Reshaping a minibinder for an Okeania nucleotidyltransferase domain-containing protein

The target is a nucleotidyltransferase domain-containing protein from an unclassified Okeania, possibly just one domain of it. Its site combines a strand open to backbone pairing with a neighbouring helical surface of hydrophobic residues and arginines.

Target sequence: MNALNRAIFKVILSDQRELKVFVTNTYYFTEYTLEKIQSVVPNIDAIICSNPYYNYSISAKKECINSNIGLFMFREFMGAIRYQGEKYFNYLLKDEKASRISRLSSALKKSEILKCNCKVYLFGSYLRQKIFNDIDIILVYPDKNTMSGIELIKNEINKSFQGSEIKIDFTICSENEFSKMELIYDNREQIL

Starting minibinder, 63 residues: MERIDIEWILIEADPDTTVDDLQDFFRDMAEAAPDLYGPIRGVEVRAEVRAGRLRARRRITYR

Co-folded model of the target and the binder:
Amino acid sequence: MNALNRAIFKVILSDQRELKVFVTNTYYFTEYTLEKIQSVVPNIDAIICSNPYYNYSISAKKECINSNIGLFMFREFMGAIRYQGEKYFNYLLKDEKASRISRLSSALKKSEILKCNCKVYLFGSYLRQKIFNDIDIILVYPDKNTMSGIELIKNEINKSFQGSEIKIDFTICSENEFSKMELIYDNREQIL
Amino acid sequence: MERIDIEWILIEADPDTTVDDLQDFFRDMAEAAPDLYGPIRGVEVRAEVRAGRLRARRRITYR
């Protein structure tokens, strides 16, 4: 368990930058988390998500970048400060999780999913945790005519992860079913 | 070989934060970065209570 739940530092770098850095041990850093922090702490230059088991959302990272705020995991911050400007704000530390997402994206692009007009979301514990056993995917189809295409997509993804310790869990639903799901939290990321 | 000095000056922390908590945080941070900077050459930590506030400063020198 991290010792620091919340801290604010002034960080002085050898290139003379002085950064106001907010450190948080939140379970899952989202756009909502960012909004709450900004409402009480002005002029933040960077945010460090210090929890070793939890991540930040892609949407939160993008919003931070647009606001000239660096959003980083613990190890990412130490790498990012070697750079300035766009390279600093966009800095990502490649890891096994990023590799698995890239593999999933490639499998999706090789499938004919774009011809099916389907939407693909990541959901569940994968978004919240750095260490995970499965990837939860929601495939949303516009009509029943795309069902055979969906099976091909599932097969391509399963083939790509064959022999892996990572389990791919599929939820397949219509647009109507998806609109009725209790997804009232910002706990999903659309990836296609 | 480059030297990268990073000075951390605590402005605010949760009320229950101790010097040990800060030392653990900075040790964890230094250990998380060794692949990027090489071995840590020096660590200076100063922590004190001043005007009723916990204040801490850490300087880390790599390579």

All structures and binding changes here come from a model's predictions, not from measurements. Each trial changes the binder and is compared with the reference, the best design so far, which is initially the starting sequence.

Q: Trial 1 changes I to H at position 11 and F to Y at position 25. On the binder's first strand, I11 touches target I8, F9 and K10; on its helix, F25 touches target L4, F9, V23 and F74. What is predicted?

A: The pair is expected to hurt. Both new side chains lose target F9, although H11 keeps the backbone hydrogen bond to target I8. Poorer packing around F9 may contribute, but neither change is tested alone.

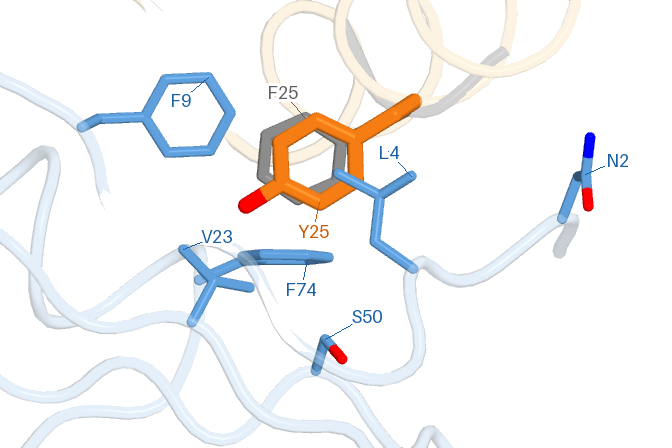
F to Y at position 25 near target L4, F9, V23 and F74, with the old side chain gray, the new orange and target residues blue. These views use one predicted model apiece and draw its polar contacts as dashes; some don't hold up in repeat predictions, and the text doesn't count them.

Q: Trial 2 changes D to T at position 5 and G to I at position 42. Binder D5 pairs its backbone with target S14, while G42, on the second strand, has no regular target contact. How does this fare?

A: It is expected to hurt greatly, and the binder can no longer be placed reliably. One possibility is that isoleucine crowds the binder's own fold where glycine fits.

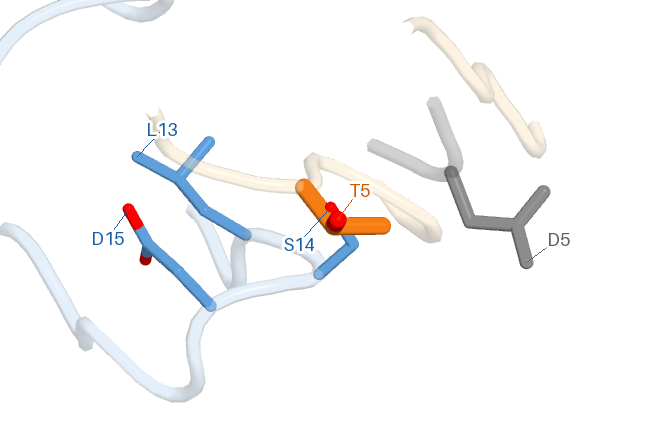
D to T at position 5, overlaid on the earlier pose beside target L13, S14 and D15.

Q: Trial 3 alters two loop residues: D to E at position 14 and D to N at position 35. The first pairs its backbone with target R6, and the second forms a salt bridge with target R75. What follows?

A: These changes are expected to hurt badly, leaving the binding arrangement uncertain. Asparagine lacks the charge for the salt bridge, though the longer glutamate could also be responsible.

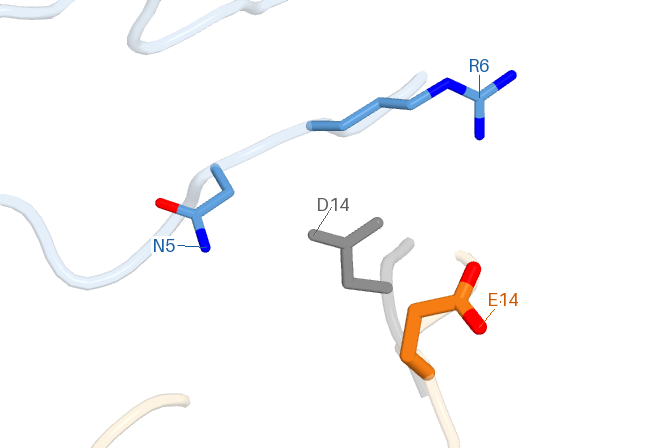
D to E at position 14, overlaid on the earlier pose beside target N5 and R6.

Q: Trial 4 changes R to L at position 3, a loop site without lasting target contact, and L to K at position 22, where the helix rests against target L4. What happens?

A: This is expected to hurt. Neither new residue keeps contact with the target, and binder E12 loses its salt bridge to target R6. Charged lysine is probably a poor partner for the hydrophobic L4.

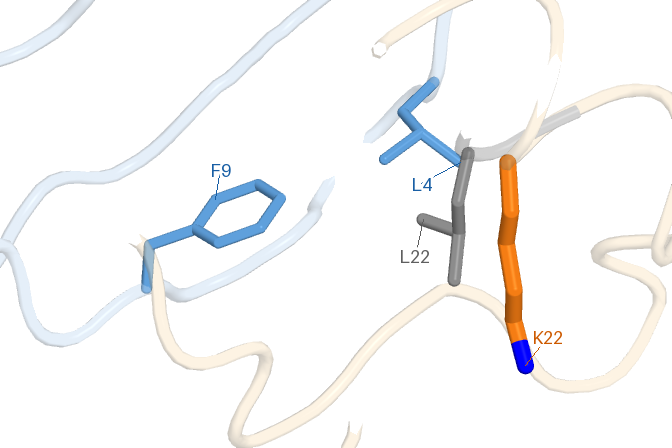
L to K at position 22, with target L4 and F9.

Q: Trial 5 changes L to I at position 10 and A to F at position 13, both on the first strand. Binder L10 lies against target F9, and A13 grazes target R6 and A7. What is the effect?

A: Together they are expected to hurt severely, and no dependable complex emerges. Isoleucine's branching may fit F9 poorly, or phenylalanine may lack room.

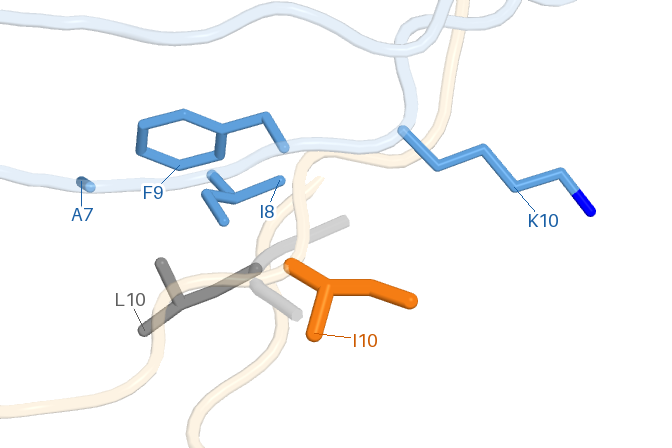
L to I at position 10, overlaid on the earlier pose beside target A7, I8, F9 and K10.

Q: Trial 6 changes E to D at position 7 and Y to Q at position 37. Binder E7 pairs with and leans on target I12; loop residue Y37 contacts target M78 and R82 and hydrogen-bonds to M78's backbone. Which way does this go?

A: It is expected to hurt greatly, with no trustworthy placement. Glutamine may fail to replace the ring's broad packing surface, while aspartate has less reach toward I12.

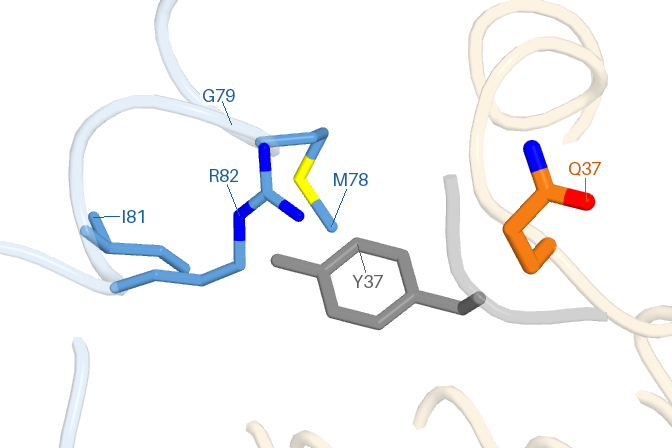
Y to Q at position 37, with target M78, G79, I81 and R82.

Q: Trial 7 changes M to W at position 29 and A to E at position 32. In this binder loop, M29 touches target F74 and M78, and A32 meets target R75 through packing and a backbone hydrogen bond. What results?

A: The combination is expected to hurt badly. The position of the binder becomes unclear, so crowding by either larger side chain is only a guess.

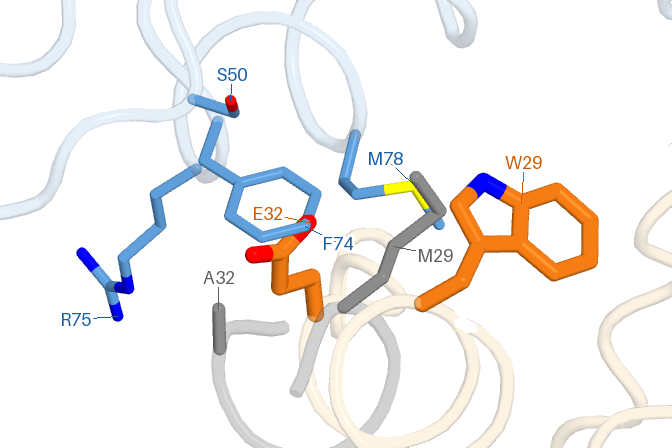
M to W at position 29 and A to E at position 32, overlaid on the earlier pose near target F74, R75 and M78.

Q: Trial 8 combines D to T at position 5, which pairs with target S14, and F to Y at position 25, which touches target L4, F9, V23 and F74. What is predicted?

A: This pair is expected to help, and both changes enter the reference. T5 keeps the pairing and adds a hydrogen bond with S14, while Y25 retains L4, V23 and F74. The added bond may outweigh lost packing, including that of binder M29 on target M78, but neither change earns sole credit. Suspicion in trials 1 and 2 now leans toward binder H11 and I42.

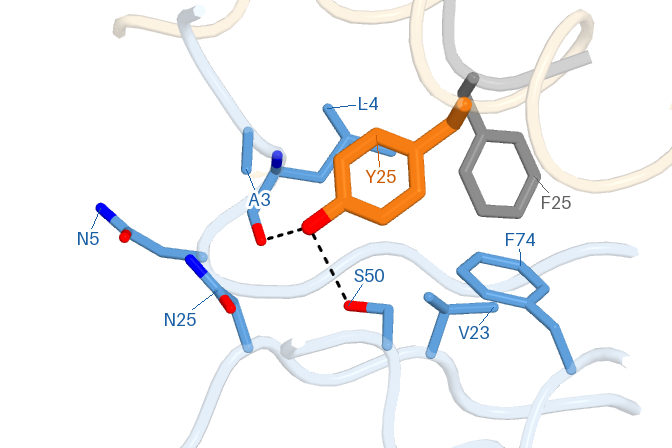
F to Y at position 25, with target L4, V23 and F74.

Q: Trial 9 changes T to Y at position 5 and L to F at position 22. The threonine bonds to target S14, and the leucine touches target L4. How do two aromatic rings fare?

A: They are expected to hurt severely, and the modelled complex is unreliable. The extra S14 bond may be lost, or either ring may be too large.

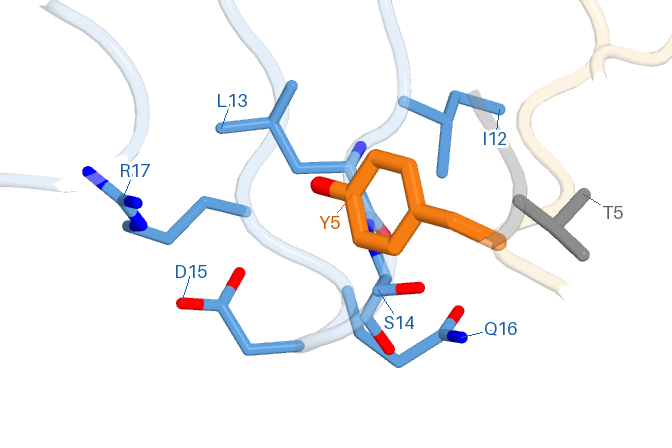
T to Y at position 5, overlaid on the earlier pose near target I12, L13, S14 and D15.

Q: Trial 10 changes I to P at position 4 and M to F at position 29, both in loops. Binder I4 brushes target S14, and M29 touches target F74. What happens?

A: The changes are expected to hurt greatly, leaving no clear binding position. Proline restricts the backbone and could distort the entry to the first strand.

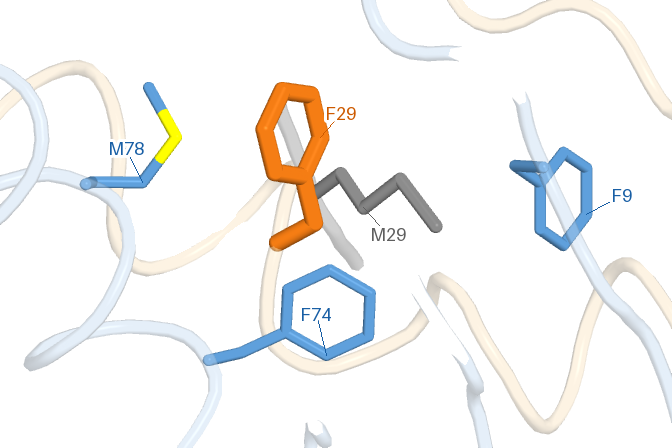
M to F at position 29, with target F9, F74 and M78.

Q: Trial 11 changes E to L at position 7, whose backbone pairs with target I12, and M to L at position 29, which contacts target F74. What follows?

A: The two leucines are expected to hurt badly, and the new contacts cannot be trusted. As in trial 6, losing binder E7 may matter, but a second change clouds both cases.

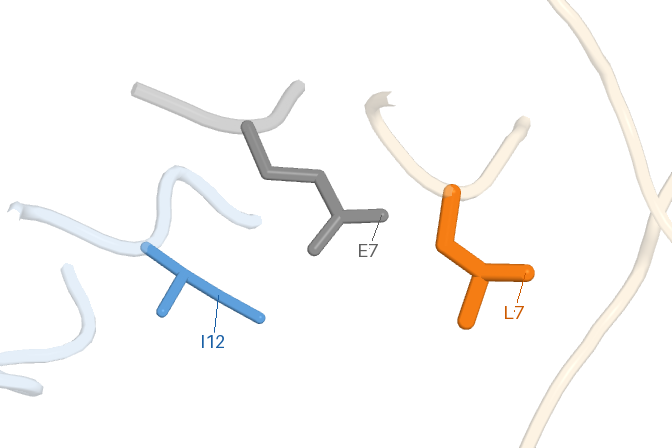
E to L at position 7, overlaid on the earlier pose beside target I12.

Q: Trial 12 changes L to I at position 10, against target F9, and A to G at position 13, in light contact with target R6 and A7. What is the effect?

A: This is expected to hurt severely, again without a reliable complex. Isoleucine is shared with trial 5 and is therefore suspect, although flexible glycine could also loosen the strand.

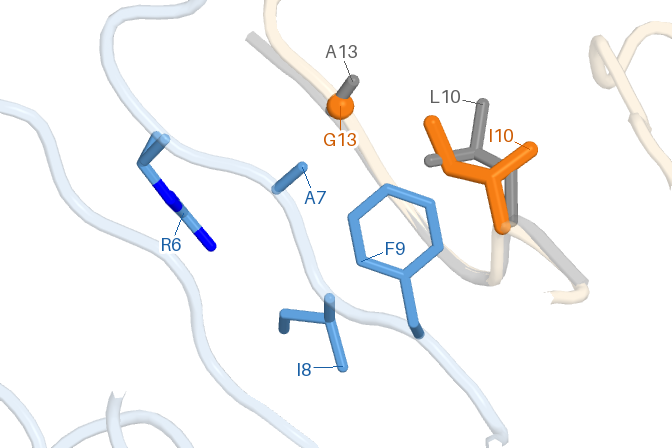
L to I at position 10 and A to G at position 13, with target R6, A7, I8 and F9.

Q: Trial 13 changes M to F at position 29, which touches target F74, and R to L at position 63, the binder's last residue, which has no regular target contact. How does this fare?

A: It is expected to help, and the reference takes on both changes. Neither new residue consistently touches the target, so the contacts do not explain the gain. Since binder F29 is tolerated here, proline becomes the likelier problem in trial 10.

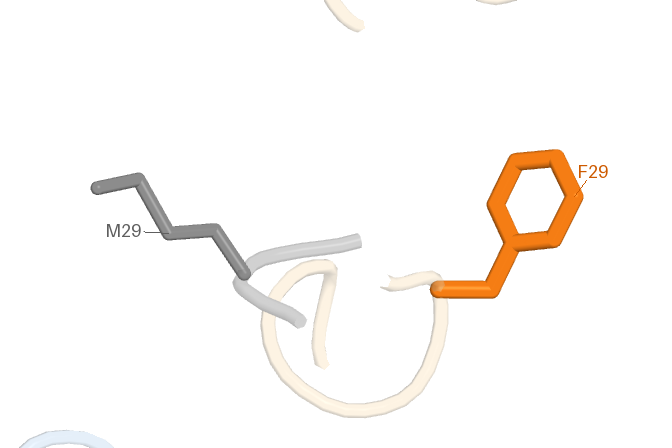
M to F at position 29, with the old binder overlaid on the new pose and no target residue close enough to draw.

Q: Trial 14 changes Y to Q at position 37 and Y to L at position 62. Binder Y37 bonds to target M78 and lies against it and R82; Y62, on the third strand, only skims M78. What results?

A: Replacing both tyrosines is expected to hurt greatly, and the binder's placement is uncertain. Together with trial 6, this suggests that Y37's ring and hydroxyl help anchor the loop.

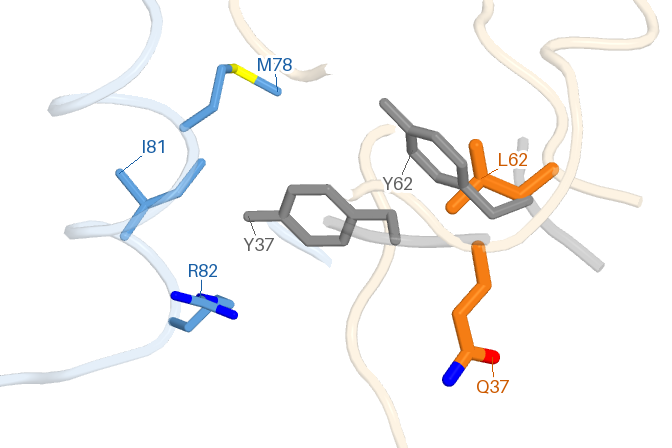
Y to Q at position 37 and Y to L at position 62, overlaid on the earlier pose near target M78, I81 and R82.

Q: Trial 15 changes I to L at position 11, which touches target I8, F9 and K10, and L to E at position 36, a loop site against target M78. What is predicted?

A: The pair is expected to hurt badly. L11 preserves the old contacts, and E36 trades M78 for a salt bridge with target R82. Binder A33 also loses M78, although binder I6 and T17 gain packing. The new contacts apparently cannot replace the loop's hydrophobic cover over M78.

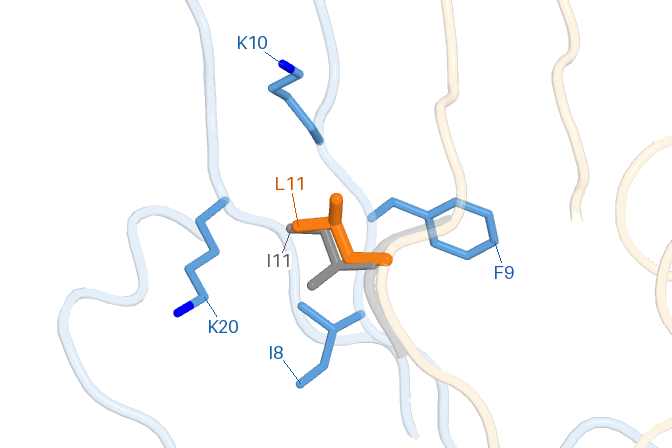
I to L at position 11, with target I8, F9, K10 and K20.

The best design overall comes from trial 13. It carries T5, Y25, F29 and L63, is modelled with confidence, and is predicted to bind far better than the start.

Final sequence: MERITIEWILIEADPDTTVDDLQDYFRDFAEAAPDLYGPIRGVEVRAEVRAGRLRARRRITYL

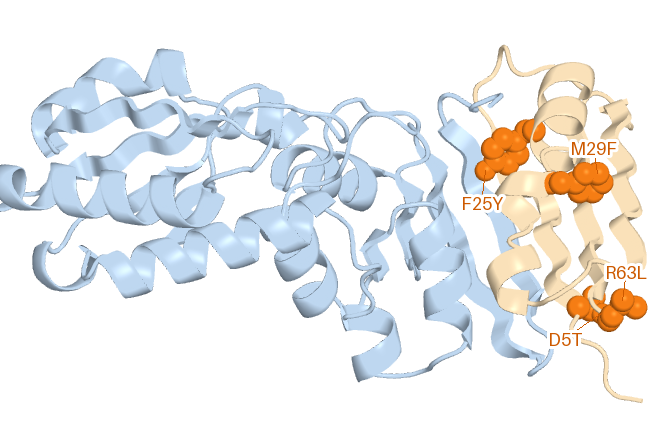
The final complex, with the target pale blue, the binder pale orange and side chains that differ from the start as orange spheres.

The predictions favor a binder strand whose positions 5, 7, 9, 11 and 12 pair with the target backbone from I8 to S14, with threonine at 5. Hydrophobic binder residues W8, L10, I11, Y25 and F26 surround target F9, while binder L22 covers target L4. Binder A33, L36 and Y37 supply nonpolar surface against target M78, with the tyrosine adding a hydrogen bond. Acidic side chains at binder positions 12 and 14 meet target R6, and another at 35 meets target R75.

The predictions disfavor charge at binder positions 22 and 36, proline at 4, isoleucine at 10 or 42, and loss of E7, D35 or Y37. Because every trial makes two changes, each of these preferences remains an inference.